Client: The target is a PsbP C-terminal domain-containing protein from Pentapetalae.

Target sequence: MSSPRTLFPVSLPKASLSSTQQHNPDTTHYLNLNTNNDNTHKATQLGFLSKRRNLNLVILALFSNGFLPNMTTKPILAEELQLQRYIDPKEGFTLLRPSSWIKVDKAGATVLFEEANKGSNNVGVVVNPVRLTSLGEFGTPQFVAEKLIQAERRKESTNDAEVISVAERSGQGGSQVYEFEYKVDSTRGGMKRIFSAVFVASKKLYLLNITHSDKPDSPLDVHTRMMLEQVLHSFDAAPQT

Starting minibinder: MTFMERIEELKKKGFTDEELDIIIEDAIGYALRGIQVPFSDELLEKLAKAFGTTIEDIRKKRLEYLVN

Here is the predicted structure of the unmutated complex.
């Protein structure tokens, strides 16, 4: 019987404590949070916005190019994004990680990579023993995201929190992997974009959390976002020794 | 017993839907972000009784009691 204790100290501290220099009022309380829970379902607005965000940038590059297709539609290679493969054979996972980010040892993190001189931007993995046999025991990706964002909103430091996207994919061996993107406006860390991937394997819950600043006056740029999305999608089980 | 079956067992022991929602938020929020949802003293006492333990043990080991 294991007592999963390490979840407490690590998965939060870095992600929630980056920069305290945020006070921008959230001017767009996206309709995806119009669940004022009662009468006024704004589900139509929610579905409308959650589907259009990222695709527009890619479509511009892919479909309007009778002229310079190789320049505008060139696929982004891992080397161009400056990513390298990290494998943890002891715990049994792998991911791509930013080559220029610094590996840092912190209690509770199985591995943590921080952007140089900007440690509030980080990629962290936590692995904890659990008795779950699959993520489906917690519910659908939508339900899990909803509970996660509700928990985030209970923190005193959270001014606003919003789910941006929810997805599910298969990992190694057909395992169920949930992916989440959400944003948090925190009095302590400012406005952040968070990407998470999670799966259960071998009686362990494997959690990837990617945190990056995303302020209106300094938004998460497209190149960095694409790099971090590759990190997110690369998270998977690996042979364990 | 699955996580949701465990939640249903708590419902049979008289936990309200509101209390169960808070418990689910805590379990998922803690597992994925390390968030400890605040439990009222009344909820802590009900959990301690339901699991045959102390309030202090519940505060310390919530994940062990809620996640399978």
């Amino acid at each position: 019987m294991s007592s999963p204790r390490t979840l407490f100290p690590v998965s939060l501290p870095k992600a929630s404590l980056s920069s305290t220099q945020q006070h921008n009022p959230d001017t767009t309380h996206y309709l995806n949070l119009n669940t004022n829970n009662d009468n006024t379902h704004k589900a139509t607005q929610l579905g409308f916005l959650s589907k259009r965000r990222n695709l527009n940038l890619v479509i511009l590059a892919l479909f309007s190019n009778g002229f310079l297709p190789n320049m505008t539609t060139k696929p982004i290679l891992a080397e161009e994004l400056q990513l390298q493969r990290y494998i943890d054979p002891k715990e049994g996972f792998t991911l791509l990680r930013p080559s220029s980010w610094i590996k840092v040892d912190k209690a509770g993190a199985t591995v943590l990579f921080e952007e140089a001189n900007k440690g509030s931007n980080n990629v962290g993995v936590v692995v904890n023993p659990v008795r779950l046999t699959s993520l489906g025991e917690f519910g659908t990706p939508q339900f899990v995201a909803e509970k996660l964002i509700q928990a985030e909103r209970r923190k005193e430091s959270t001014n606003d929190a919003e789910v941006i996207s929810v997805a599910e994919r298969s990992g190694q061996g057909g395992s169920q992997v949930y992916e989440f993107e959400y944003k948090v406006d925190s009095t302590r860390g400012g406005m952040k974009r968070i990407f998470s991937a999670v799966f259960v394997a071998s009686k362990k819950l494997y959690l990837l959390n990617i945190t990056h600043s995303d302020k209106p006056d300094s938004p998460l740029d497209v190149h960095t976002r694409m790099m971090l999305e590759q990190v997110l999608h690369s998270f998977d089980a690996a042979p364990q020794t | 017993m699955t996580f949701m079956e465990r939640i249903e067992e708590l419902k049979k022991k008289g936990f309200t839907d509101e209390e169960l929602d808070i418990i689910i938020e805590d379990a998922i929020g803690y597992a994925l972000r390390g968030i400890q949802v605040p439990f009222s003293d009344e909820l802590l006492e009900k959990l301690a009784k339901a699991f045959g333990t102390t309030i202090e043990d519940i505060r310390k080991k919530r994940l062990e009691y809620l996640v399978n």

Consultant: All the structures and binding effects here are predicted by computation rather than measured in a laboratory.

Client: Does making A31F and L32I together, in the binder's second helix, favour or disfavour binding?

Consultant: It strongly disfavours predicted binding. Phe31 adds target Val130 to the Phe138 contact that alanine made. Ile32 keeps target Leu148 and gains a backbone hydrogen bond to Asn209, but loses Val198. The binder shifts, its Phe3 loses a backbone hydrogen bond to target Glu137, and its Val67 leaves Val130 and Phe138. The pair may fit poorly, though neither swap can be blamed alone.

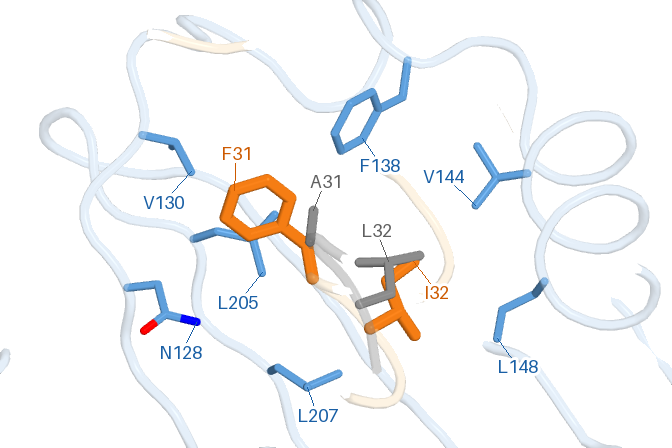
A31F and L32I near target Val130, Phe138 and Leu148, with old side chains gray, new ones orange and target residues blue. In every panel, a dashed line is a polar contact in that particular model; only those that persist from model to model count as bonds in the text.

Client: How would you sort T2R, near the binder's N-terminus, with E25L in the second helix: stronger, weaker or no change?

Consultant: Weaker, by prediction. Arg2 rests on target Glu137 as threonine did. Leu25 gives up glutamate's salt bridge to target Arg154 and lies against Lys147, Gln150, Ala151 and Arg154. Target Phe143 trades binder Met4 for Ile28. Either swap could be responsible.

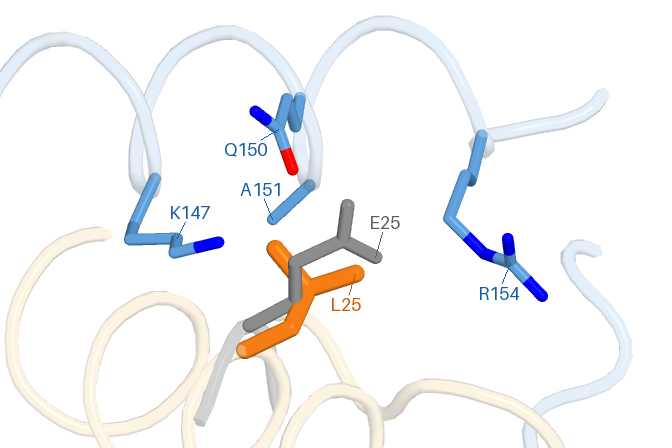
E25L beside target Lys147, Gln150, Ala151 and Arg154.

Client: If I28Q, also in the second helix, were built, would it beat the best design so far?

Consultant: Probably not; it is predicted to fall far short. Ile28 nestles against target Phe138, Val144 and Lys147, whereas the glutamine design has no reliable placement. A polar amide probably suits this greasy patch poorly.

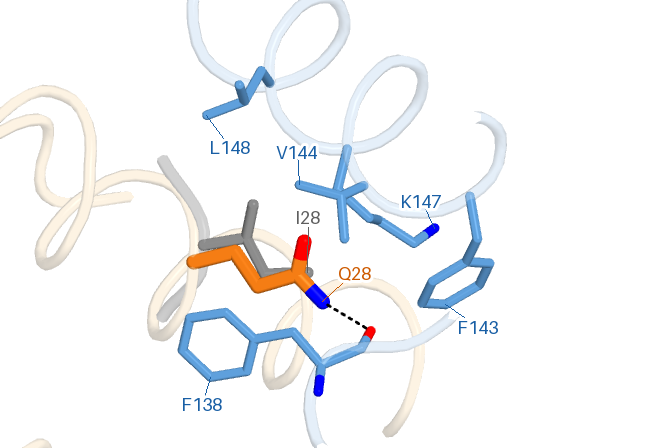
I28Q with target Phe138, Val144 and Lys147.

Client: Is a design with I24V and R33F, both in that helix, a stronger or weaker binder?

Consultant: Much weaker, as modelled. Val24 keeps target Phe143 and Lys147. Arg33 had a salt bridge to target Glu152 and a hydrogen bond to Tyr182; phenylalanine makes neither, lying instead against Val144, Leu148, Phe180 and Leu207. The binder moves, and its Thr2, Phe3 and Met4 all lose contacts. I suspect the missing polar bonds matter, but the swaps come together.

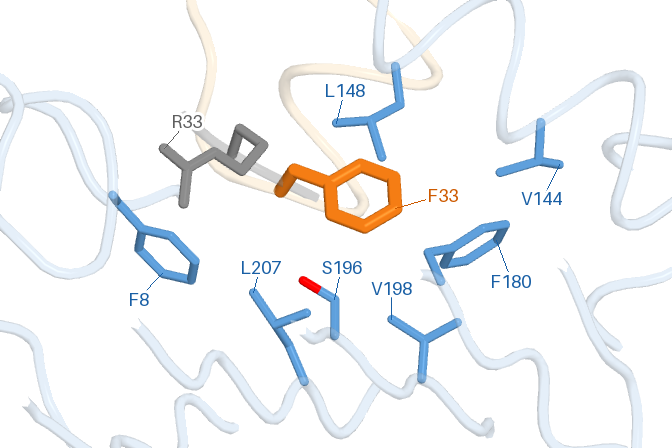
R33F among target Val144, Leu148, Phe180 and Leu207.

Client: Is the binder worse after F3N, in its first helix?

Consultant: Yes, it is predicted to bind worse. Phe3 lies against target Glu137 and Phe138. Asparagine hydrogen-bonds to the backbone there, but the packing goes, the binder shifts, and its Thr2, Met4 and Val67 lose contacts. The new polar bonding apparently cannot replace the ring.

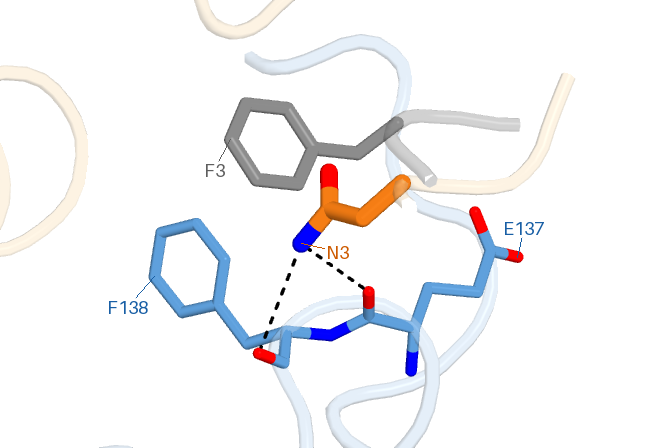
F3N beside target Glu137 and Phe138, with the old binder overlaid on the new pose.

Client: Does R33Y, with I35V in the loop after the second helix, favour or disfavour binding?

Consultant: It heavily disfavours binding in the predictions. Arg33 bonded to target Glu152 and Tyr182, while Ile35 touched Ala151, Glu152 and Lys155. The new design has no dependable pose to compare. Tyrosine lacks the charge for a salt bridge and valine has less reach, so both may contribute.

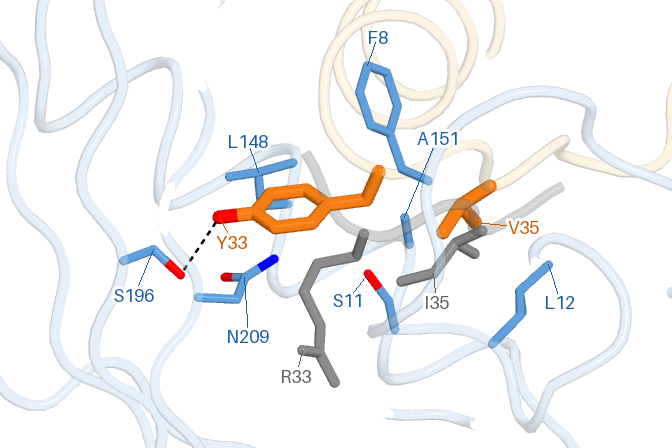
R33Y and I35V with target Leu148, Ala151 and Asn209.

Client: Where does A31V belong: stronger, weaker or no change?

Consultant: No real change is expected. Valine keeps alanine's contact with target Phe138 and adds Leu205, while the binder shifts and its Met4 leaves target Phe143. A slightly larger nonpolar side chain seems tolerated, but the swap is not kept.

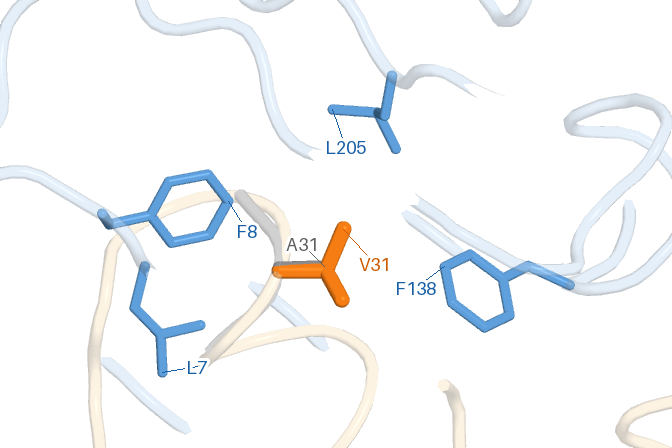
A31V beside target Phe138 and Leu205.

Client: Would L32S beat the best design so far?

Consultant: Probably not; its computed binding falls well short. Leu32 sits against target Leu148 and Val198, and with serine the binder finds no trustworthy pose. A small hydroxyl side chain likely leaves that hydrophobic site unfilled.

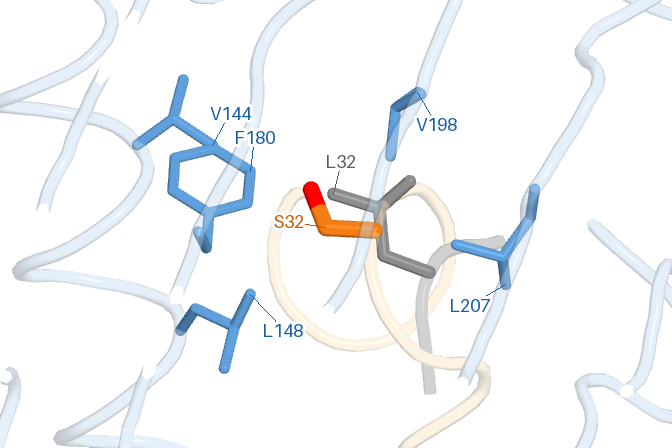
L32S facing target Leu148, Phe180 and Val198.

Client: Are I24V and I35V together stronger or weaker?

Consultant: Weaker, in the model. Val24 keeps target Phe143 but loses Lys147, and Val35 keeps Ala151 and Lys155 but loses Glu152. The binder shifts, its Ile28 picking up target Phe143. Each swap removes a carbon, so thinner packing is a plausible cause at either site.

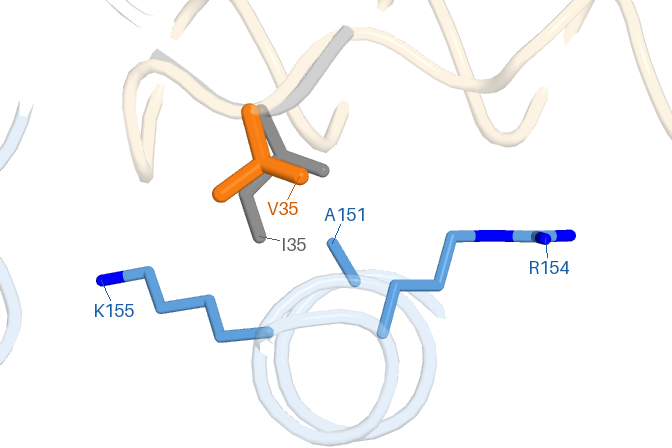
I35V near target Ala151, Arg154 and Lys155, with the old binder overlaid on the new pose.

Client: Does Y30M, in the second helix, make the binder worse?

Consultant: Yes, predicted binding is worse. Neither tyrosine nor methionine touches the target consistently, although the binder shifts and its Met4 loses target Phe143. Direct contacts at position 30 don't explain this.

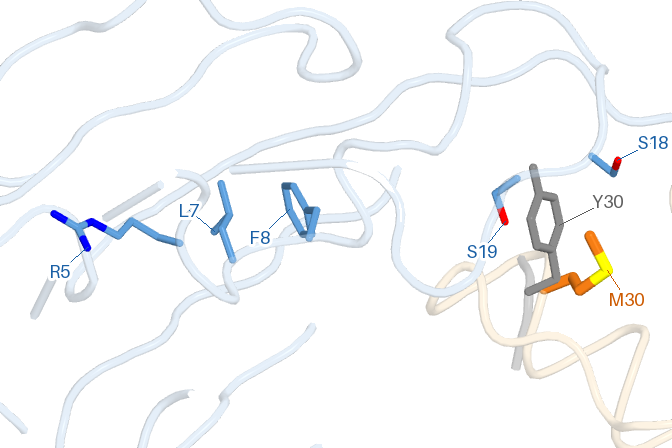
Y30M with target Arg5, Leu7 and Phe8.

Client: Does P38A, in the loop after that helix, favour or disfavour binding?

Consultant: It disfavours modelled binding. Pro38 only grazes target Arg154, and alanine makes no lasting contact. That small loss explains little; proline's rigidity may help shape the loop carrying binder Ile35 and Val37.

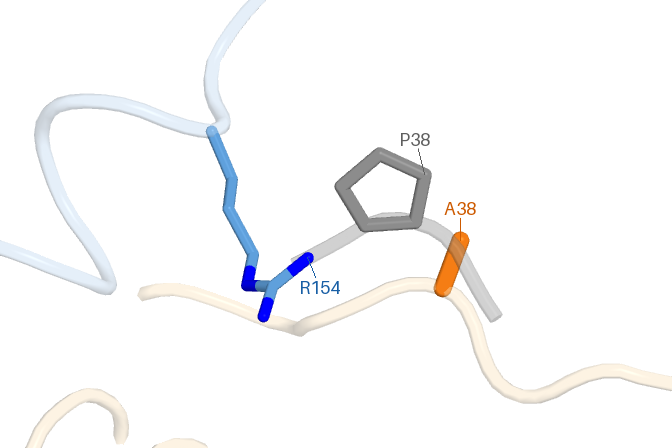
P38A near target Arg154.

Client: How do you sort I24V with I28V: stronger, weaker or no change?

Consultant: Weaker, by prediction. Val24 retains target Phe143 and Lys147. Val28 keeps Val144 and Lys147 but exchanges Phe138 for Leu148, while the binder shifts and its Met4 leaves target Phe143. Shorter side chains may fill this surface less well, though I cannot separate their effects.

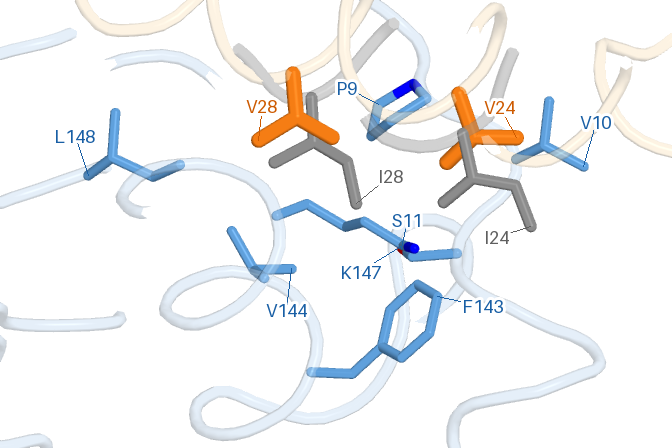
I24V and I28V near target Phe143, Val144, Lys147 and Leu148.

Client: Would L32F, with N68H at the binder's C-terminus, beat the best design so far?

Consultant: Probably not; it is expected to fall short. Phe32 adds target Phe138, Val144 and Phe180 to leucine's contacts. His68 packs against target Arg131 and makes a backbone hydrogen bond to it, where asparagine only brushed it. But the binder shifts: its Phe3 loses the hydrogen bond to target Glu137, Met4 loses Phe143, and Ala31 loses Phe138. Local gains may come at the expense of overall fit.

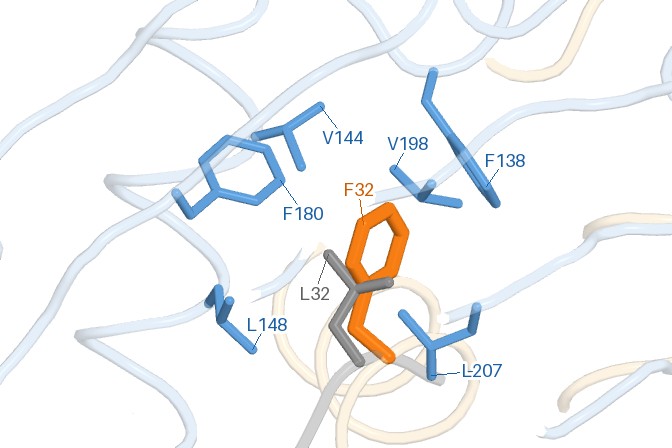
L32F among target Phe138, Val144, Leu148, Phe180 and Val198.

Client: Is T54S in a loop, plus L63W in the fourth helix, stronger or weaker?

Consultant: Stronger, as predicted, and this becomes the best design so far, carrying both swaps forward. Position 54 has no regular target contact either way. Leu63 had none either, but tryptophan reaches target Ser3 and Val130. As the binder shifts, its Ile28 gains target Leu148, while Met4 loses Phe143 and Val67 loses Val130. The large ring bridging a gap is the likelier explanation, though it is not isolated from T54S.

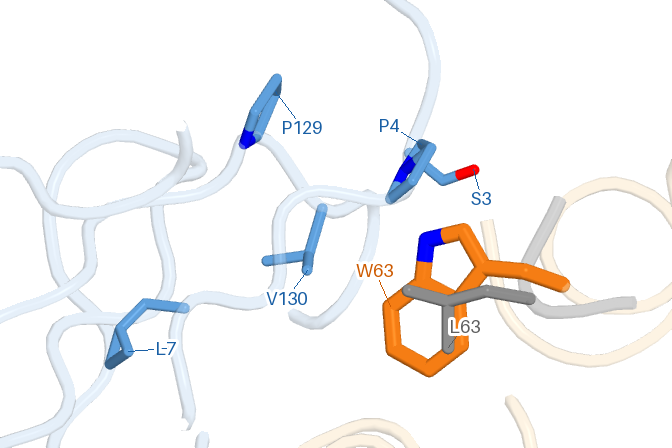
L63W beside target Ser3, Pro129 and Val130.

Client: Does R33K make that design a worse binder?

Consultant: Yes, its computed binding is worse. Lysine keeps arginine's contacts with target Leu148, Glu152 and Tyr182, and likewise sits near the positive Lys155. Binder Glu64 gains target Met1, while Ile28 loses Leu148. The contacts at position 33 don't explain the drop; arginine's broad, flat charged group may simply bond with better geometry.

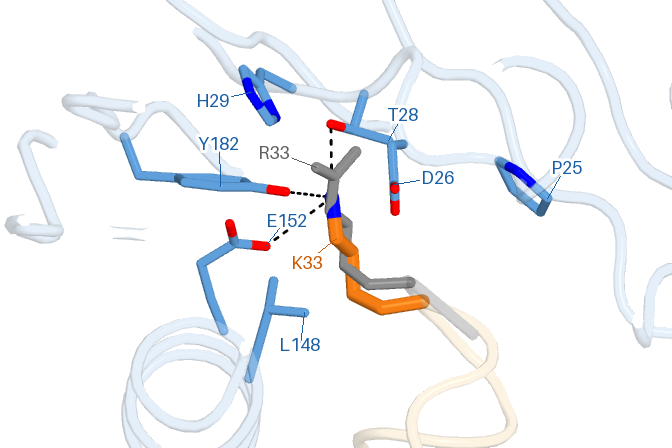
R33K with target Leu148, Glu152 and Tyr182.

Client: Does E25K favour or disfavour binding?

Consultant: It sharply disfavours predicted binding. In the best design so far, Glu25 lies against target Gln150, Ala151 and Arg154, with a hydrogen bond to Ala151's backbone and a salt bridge to Arg154. Lysine keeps only Gln150 and brings positive charge close to Arg154, so repulsion is a likely cause. The binder shifts, and its Val67 gains contacts with target Val130, Arg131 and Leu132, evidently without compensating.

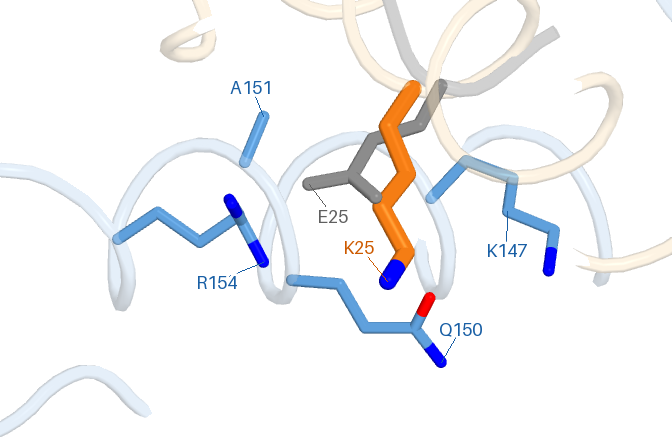
E25K near target Gln150, Ala151 and Arg154.

Client: And E25I: stronger, weaker or no change?

Consultant: Stronger, in the predictions, so it is kept. Isoleucine gives up glutamate's polar bonds but retains target Gln150, Ala151 and Arg154 and adds Lys147. Binder Met4 regains target Phe143, and Arg33 no longer sits close to Lys155. Packing on the carbon-rich stems of these target residues seems able to outweigh the salt bridge. Leucine touched the same residues in a design predicted to be weaker, but that one included T2R and lacked T54S and L63W, so either shape or context could account for the difference.

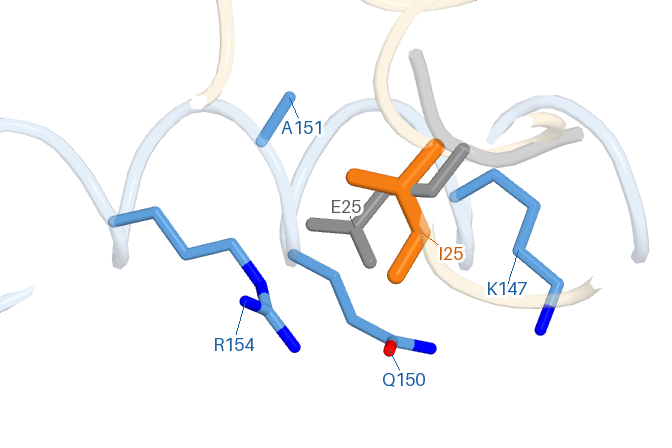
E25I against target Lys147, Gln150, Ala151 and Arg154.

Client: Which design is best overall?

Consultant: The one with E25I, T54S and L63W. It is predicted to bind far better than the starting design, and its modelled interface is confident.

Its sequence is: MTFMERIEELKKKGFTDEELDIIIIDAIGYALRGIQVPFSDELLEKLAKAFGTSIEDIRKKRWEYLVN

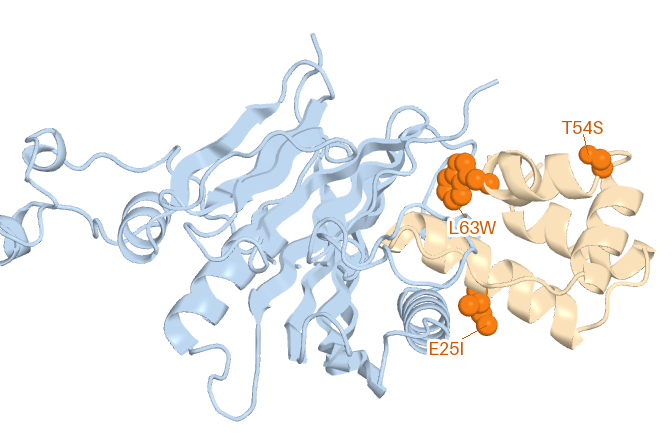
The whole final complex, with the target pale blue, the binder pale orange and the side chains that differ from the start as orange spheres.

Client: What does this target want from a binder?

Consultant: The predictions favour a nonpolar face on the binder's second helix: Ile24 against target Phe143 and Lys147, Ile28 against Phe138, Val144 and Leu148, and Leu32 against Leu148 and Val198. Position 31 takes alanine or valine. Ile25 suits the stretch from target Lys147 to Arg154, and position 33 prefers arginine, bonded to target Glu152 and Tyr182.

Around that core, they favour binder Phe3 on target Phe138, Ile35 and Val37 near target Ala151, and probably a large ring at position 63 reaching target Val130. Binder Tyr30 and Pro38 are worth keeping despite having little direct contact.

They argue against polar replacements at binder positions 3, 28 and 32, positive charge at 25, and lysine at 33. Aromatic rings at 31 to 33 and trimming the isoleucines to valine also look unfavourable, though that evidence comes only from paired swaps. Extra contacts alone do not ensure better predicted binding, particularly when the binder loses others in making them.